The target is the iron-sulfur cluster assembly protein CyaY.

Target sequence: MTETEFLALVDQVLDSIESQADDWAASQDVDIETSRSGNVLTLVFEDGTHVVVNSQAAMQEIWVAARSGGFHYRYDGQHWNDTRGGPRLPDALSQICSEAAGVPVAVRL

Starting minibinder sequence: MLRELFEEFKRKSAAAETEEEVFRILADLKDEMAGAAETTEDWKAFLELLSEAQEVFDRELAELRRRAQ

Modelled complex:
Amino acid sequence: MTETEFLALVDQVLDSIESQADDWAASQDVDIETSRSGNVLTLVFEDGTHVVVNSQAAMQEIWVAARSGGFHYRYDGQHWNDTRGGPRLPDALSQICSEAAGVPVAVRL
Amino acid sequence: MLRELFEEFKRKSAAAETEEEVFRILADLKDEMAGAAETTEDWKAFLELLSEAQEVFDRELAELRRRAQ
């Protein structure tokens, strides 16, 4: 995958996550603030917990930083797979964000 | 302190001999900073240092690739 294709794909993924997080705030009464700067999306929850989603073009990965640590995802043409064998990106974000929000929320990609 | 982790990252990156080392050093920095950040001020510093770390990473990676040619 070219760098240009990777960056376009990442823009779509981050836009989707941001939109879904905004929907949680509007429809599920989840106290969350989103902000986006370039390839860095930040989610801030009521208790001050941050979840930072960004990309690393040199490695063609999406990176997630959360209270539980750092996670890295690589695209296989269909899914964003955890480079360490954990849950795929949508499932991992769903778990991370649900814990931070204190209620079940879902991320679908 | 997040700044201290960043300064160590710079030293490790400058000493790295392979691309794999540079990748791992940046990944480790992000993990350590995320684990150490507690306050809103910490997270603000995290974002600033992440941007600085990206610049260091790009520079060191380019240097290693140039020398490998």

Every structure and binding outcome here is computed, and none is measured.

## Round 1: L26F

Problem: Suppose L26F goes into helix 2 of the binder. What happens to binding?

Solution: Predicted binding increases greatly. The starting design has no reliable placement on the target, whereas the variant docks with F26 against target W63. The larger aromatic side chain may help seat the helix on that tryptophan. L26F is carried forward.

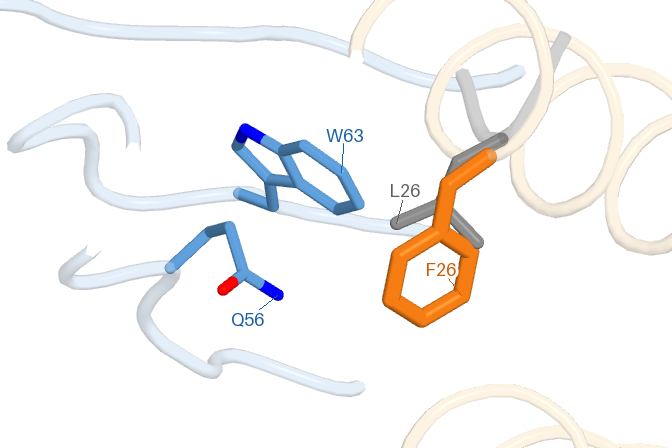
L26F near target Q56 and W63, with the old side chain gray, the new one orange and target residues blue. Dashes in these pictures mark polar contacts in a single prediction; the description keeps to bonds found in a majority of the models.

## Round 2: F57N

Problem: Is F57N, in binder helix 3, a good or bad idea for binding?

Solution: A bad idea; predicted binding drops sharply. F57 rests against target Q56 and A58, and with asparagine the binder finds no convincing position. A small polar amide probably cannot replace the ring's broad nonpolar surface. F57 stays.

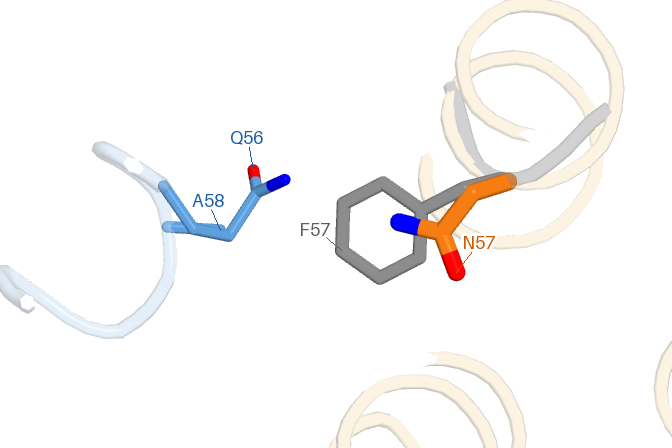
F57N laid onto the earlier design's pose, beside target Q56 and A58.

## Round 3: A27S

Problem: If built, would a variant with A27S in helix 2 beat the best design so far?

Solution: Most likely, yes; predicted binding improves. Serine keeps alanine's contact with target W63 and adds a hydrogen bond to target H72, a plausible source of the gain. Nearby, binder K30 trades hydrogen bonds to target N54 and the W63 backbone for bonds to the backbone of V64 and F71. A27S is kept.

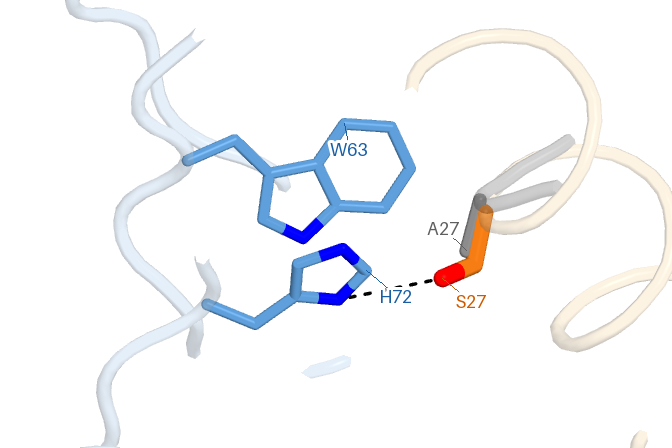
A27S beside target W63 and H72.

## Round 4: W43L

Problem: Is the W43L variant going to bind the target worse?

Solution: Yes, far worse in the prediction. On binder helix 3, W43 spans target H50, V52, A65 and A66, while the leucine variant has no dependable docking. Leucine is hydrophobic too, but probably too small to cover this largely nonpolar patch. W43 stays.

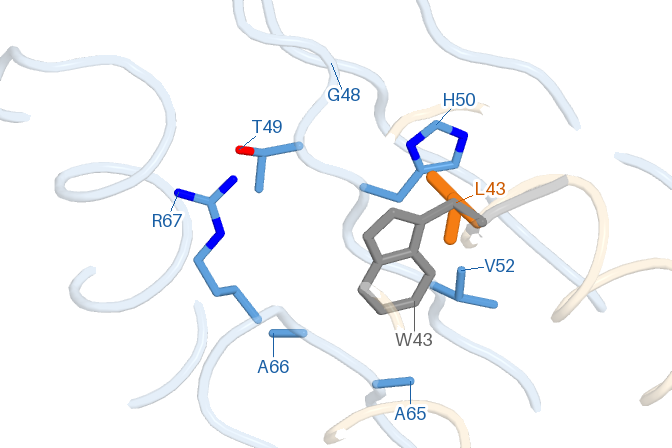
W43L superimposed on the earlier pose, near target H50, V52, A65 and A66.

## Round 5: F57R

Problem: What is F57R likely to do to binding?

Solution: It is predicted to diminish binding greatly. Binder F57 now lies against target A58 and M59, and arginine leaves the binder's placement uncertain. These nonpolar loop residues seem to suit a phenyl ring better than either a long charged side chain or the earlier amide. F57 is retained.

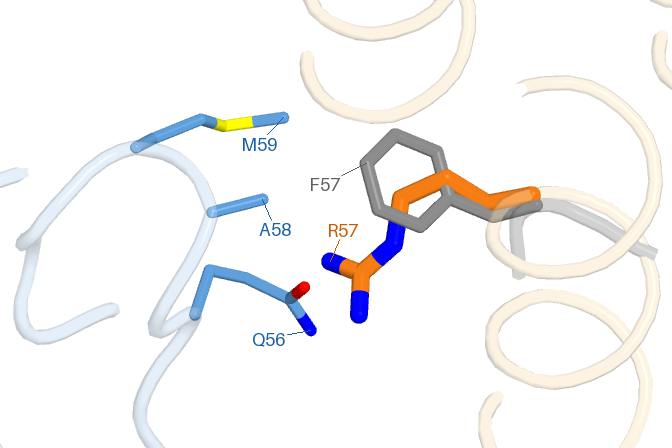
F57R laid onto the earlier pose, with target Q56, A58 and M59.

## Round 6: S27A and L47F

Problem: Suppose S27A and L47F enter the binder together. What happens to binding?

Solution: Predicted binding decreases steeply, and no clear docking emerges. S27A removes the hydroxyl that bonds to target H72, while L47F enlarges a helix 3 residue resting on target V52. An earlier design docks with A27, so crowding by F47 is a reasonable suspicion, though L47F is not tested alone. Neither is kept.

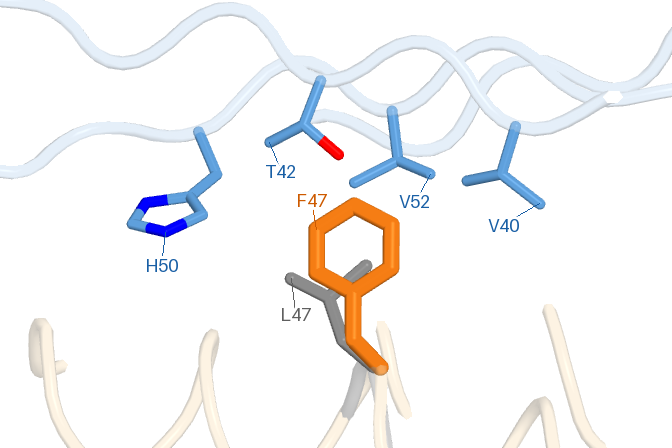
L47F overlaid on the earlier pose, near target V40, T42, H50 and V52.

## Round 7: T40D

Problem: T40D in binder helix 3: good idea or bad idea?

Solution: Bad idea; modelled binding drops. Threonine and aspartate both only graze target G48 and H50, so local contacts do not explain the result. Farther away, binder F23 loses target A58, binder F26 loses target Q56, and binder K30 changes hydrogen-bond partners. T40 stays.

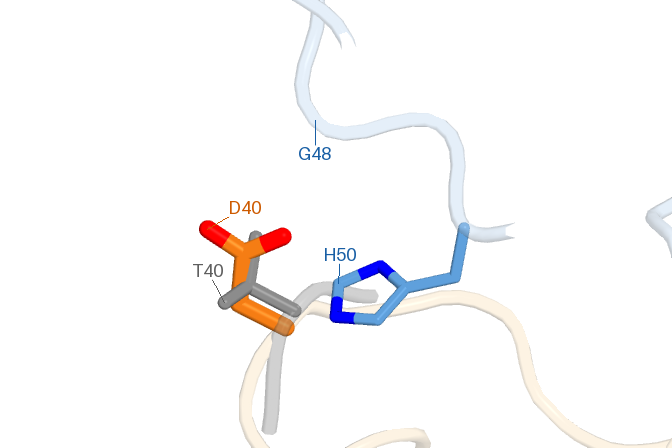
T40D beside target G48 and H50.

## Round 8: L50H

Problem: Assuming the L50H variant is built, does it beat the best design so far?

Solution: Probably not; it is predicted to fall far short. L50, on binder helix 3, lightly brushes target N54, and histidine only skims N54 and W63. Binder F23 and F26 lose the same contacts as in round 7. A rigid polar ring may sit less comfortably against these target strands than leucine. L50 stays.

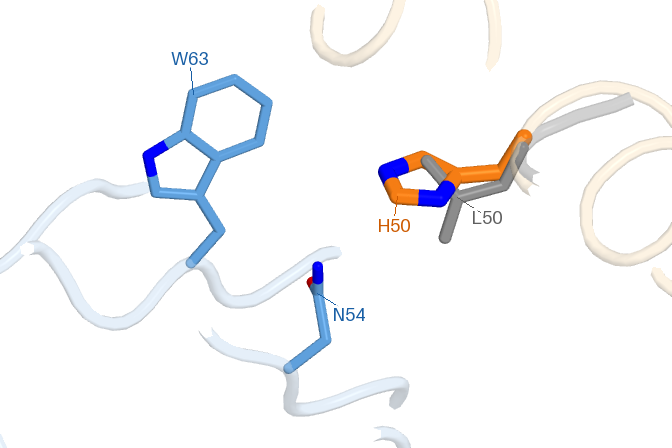
L50H near target N54 and W63.

## Round 9: W43N

Problem: Will the W43N variant bind the target worse?

Solution: Yes, it is expected to bind much worse. Tryptophan covers target H50, V52, A65 and A66, but with asparagine no trustworthy complex is modelled. Being both small and polar, asparagine probably offers this patch little to pack against. The substitution is dropped.

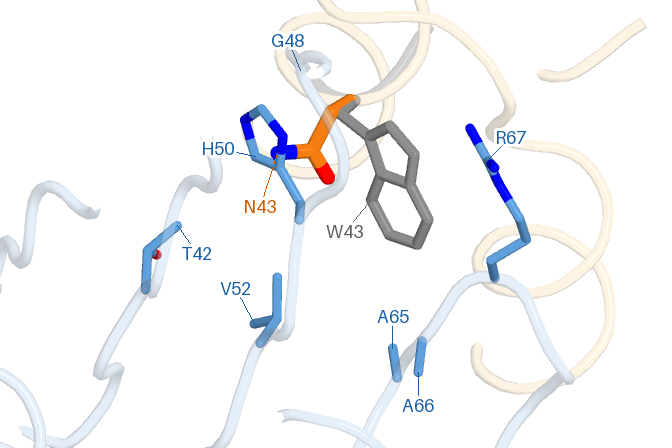
W43N placed on the earlier pose, with target H50, V52, A65 and A66.

## Round 10: K30V and W43Y

Problem: What are K30V and W43Y together likely to do to binding?

Solution: Likely diminish it severely, by the prediction. On binder helix 2, valine keeps lysine's contact with target W63 but cannot make its hydrogen bonds to target H72 and the backbone of V64 and F71. Tyrosine meets target T49 and H50, giving up V52, A65 and A66.

The binder shifts, its D31 losing a hydrogen bond to target H72 and its A34 leaving target A65. Either substitution could be responsible, and neither is kept.

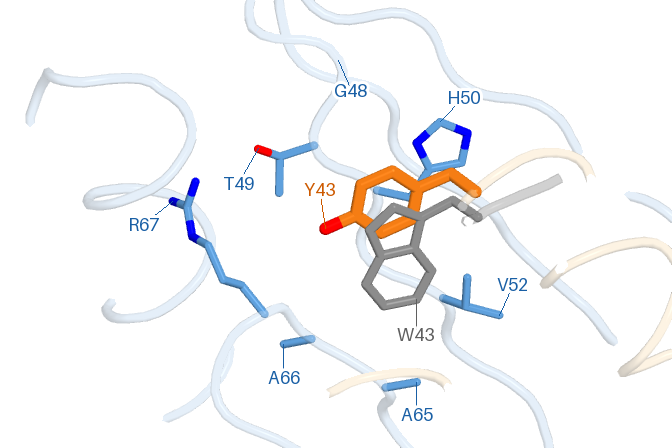
W43Y among target T49, H50, V52, A65 and A66.

## Round 11: W43Q

Problem: Say W43Q is introduced into the binder. What happens to binding?

Solution: Computed binding decreases greatly. Tryptophan's hold on target H50, V52, A65 and A66 gives way to an unresolved placement. Glutamine reaches farther than asparagine, but length apparently cannot replace a broad, flat ring system. W43 remains.

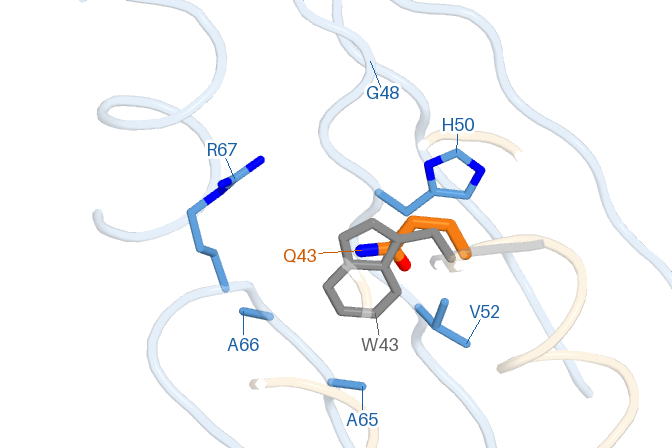
W43Q beside target H50, V52, A65 and A66.

## Round 12: G35N and F46L

Problem: G35N in binder helix 2 with F46L in helix 3: good idea or bad idea?

Solution: Good idea; predicted affinity rises. G35 has no consistent target contact, while N35 brushes the target loop at G69 and G70. F46 lies against target V52 and A65, whereas L46 just grazes target W63.

Binder K30 and D31 gain hydrogen bonds to target N54 and W63, respectively, and binder L50 settles against target N54. Meanwhile, binder F26 and S27 lose their packing on target W63, and F26 also leaves target Q56. The helices may be reseating favorably, but the credit cannot be assigned to either substitution. Both are carried forward.

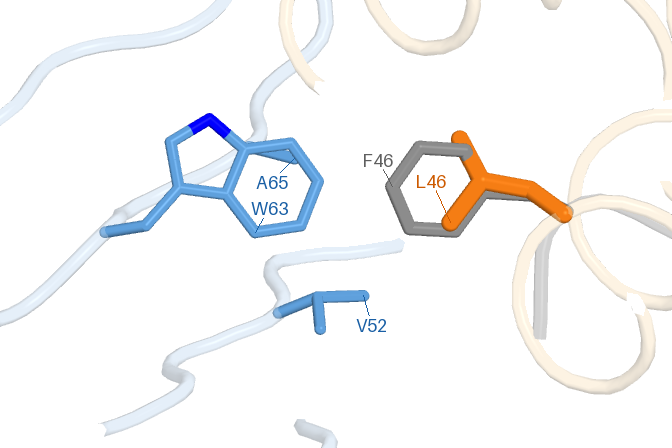
F46L near target V52, W63 and A65.

## Round 13: L47Y and F57L

Problem: Would a variant built with L47Y and F57L beat the best design so far?

Solution: Probably not; its predicted binding falls far short. Binder L47 contacts target V52, binder F57 contacts target Q56 and A58, and changing both leaves no credible docking. Tyrosine may be too bulky at one site, or leucine too small at the other, but the effects cannot be separated. Neither is kept.

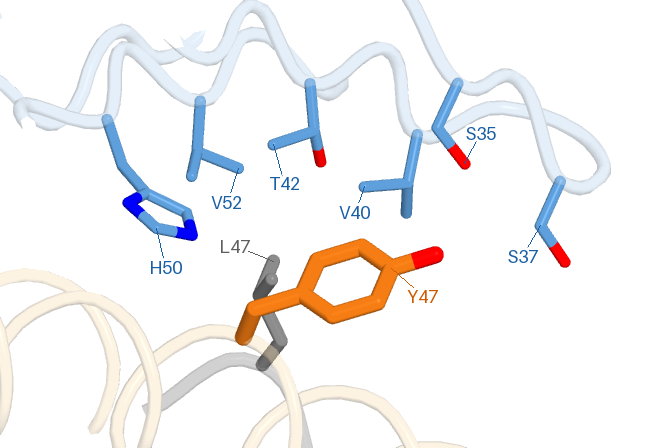
L47Y with target V40, T42, H50 and V52.

## Round 14: L50T

Problem: Is the L50T variant going to bind worse?

Solution: Yes, far worse as modelled. Binder L50 now fits against target V40, N54 and W63, and threonine retains only W63. Binder K30 and D31 also lose the hydrogen bonds gained in round 12. Together with L50H, this suggests that the site favors a nonpolar side chain of leucine's reach. L50 stays.

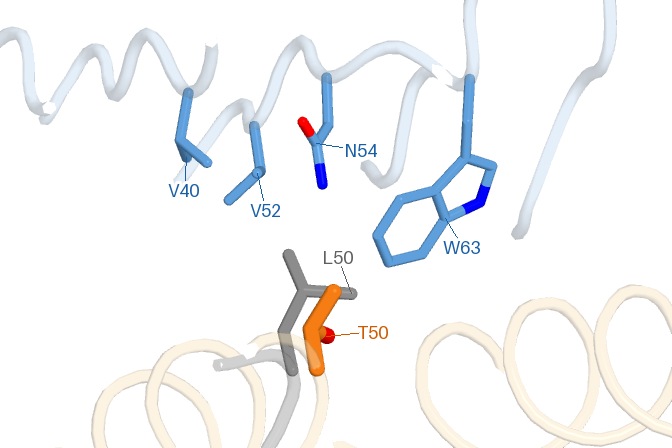
L50T among target V40, V52, N54 and W63.

## Round 15: N35L

Problem: What is N35L likely to do to binding?

Solution: It is expected to diminish it. Leucine packs against target G69, where asparagine only skims G69 and G70, yet binder K30 loses its hydrogen bond to target N54. That bond does not track outcomes consistently across rounds, so the cause is unclear. The glycine loop's backbone may simply prefer a polar neighbor. N35 stays.

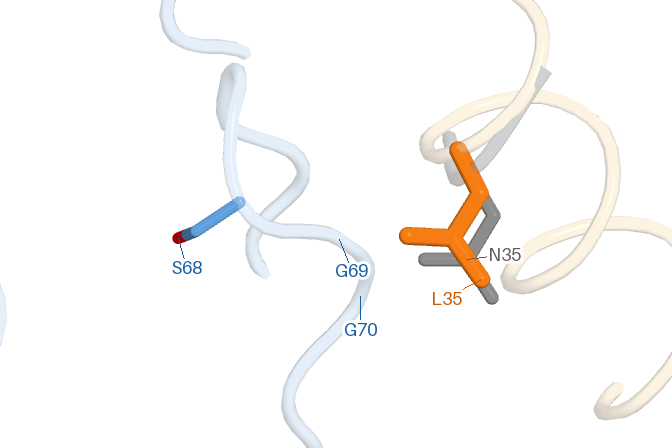
N35L beside target S68, G69 and G70.

## Round 16: D31E

Problem: Suppose D31E goes into binder helix 2. What happens to binding?

Solution: Predicted binding decreases sharply. D31 hydrogen-bonds to target W63 and H72, lies against G70 and H72, and forms a salt bridge with target R84. With glutamate, the binder has no well-defined position. The charge is unchanged, so the extra methylene probably pushes the carboxylate out of register with its partners. D31 stays.

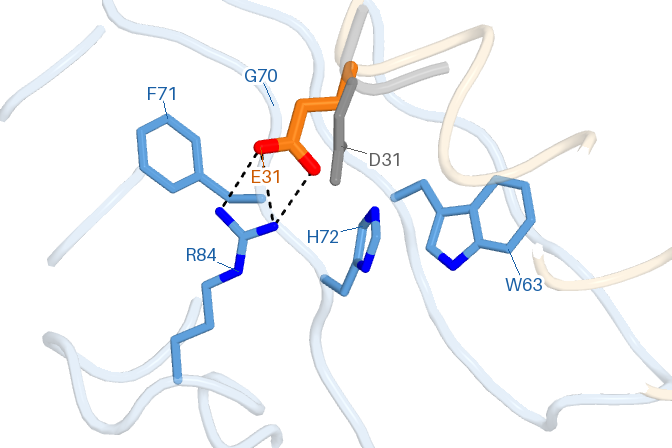
D31E among target W63, G70, H72 and R84.

## Round 17: W43R

Problem: Is the binder substitution W43R a good or bad idea?

Solution: A bad idea; computed affinity drops steeply. Tryptophan still covers target H50, V52, A65 and A66, while the arginine variant cannot be placed reliably. Arginine is large, but its flexibility and charge probably suit this patch poorly. W43 is retained.

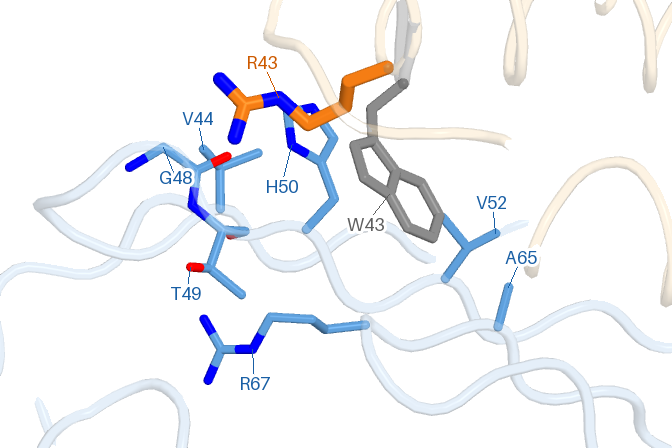
W43R laid onto the earlier pose, near target H50, V52, A65 and R67.

## Round 18: W43H

Problem: If built, would the W43H variant beat the best design so far?

Solution: Probably not; it is predicted to be far weaker. No convincing arrangement replaces tryptophan's packing on target H50, V52, A65 and A66. Histidine is aromatic, but its single polar ring probably covers too little. W43 stays.

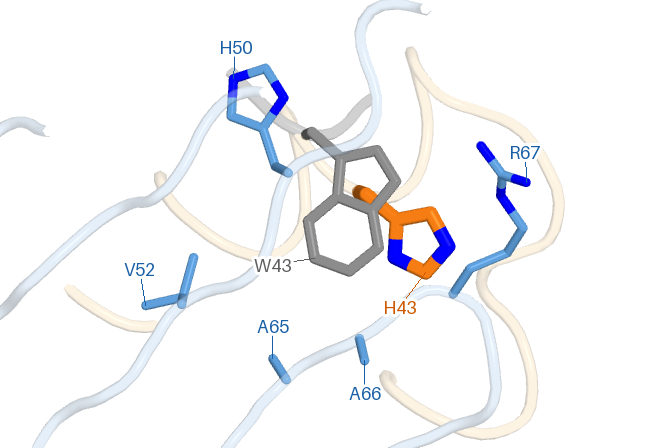
W43H beside target H50, V52, A65 and A66.

## What the predictions favor

The best design overall comes from round 12 and carries L26F, A27S, G35N and F46L. It is predicted to bind far better than the start, with a confidently modelled interface.

Final sequence: MLRELFEEFKRKSAAAETEEEVFRIFSDLKDEMANAAETTEDWKALLELLSEAQEVFDRELAELRRRAQ

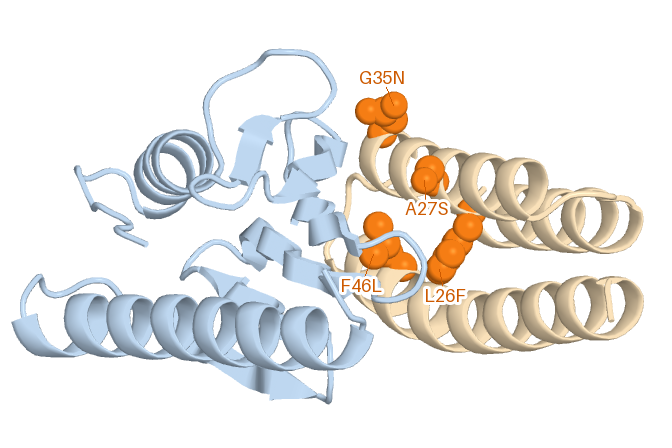
The final complex, with the target pale blue, the binder pale orange and side chains that differ from the start as orange spheres.

On binder helix 3, the predictions favor well-fitted hydrophobic side chains: W43 across target H50, V52, A65 and A66; L47 on target V52; L50 against target V40, N54 and W63; and F57 on target Q56 and A58. Binder Q54 adds a hydrogen bond to target Q56.

On helix 2, they favor precise polar contacts. The short acidic D31 engages target W63, H72 and R84, while the long K30 lies on target W63 and bonds to N54. On either side, binder F23 meets target A58 and M59, and binder A34 meets target A65 and G69. The binder's F26, S27 and the N35 and L46 pair are also favored, although they are not among the main final contacts.

The predictions argue against replacing binder W43, lengthening D31, putting polar or charged residues at 50 or 57, and using aspartate at 40 or leucine at 35. Aromatic residues at 47 and valine at 30 also look risky, though that evidence comes only from paired substitutions.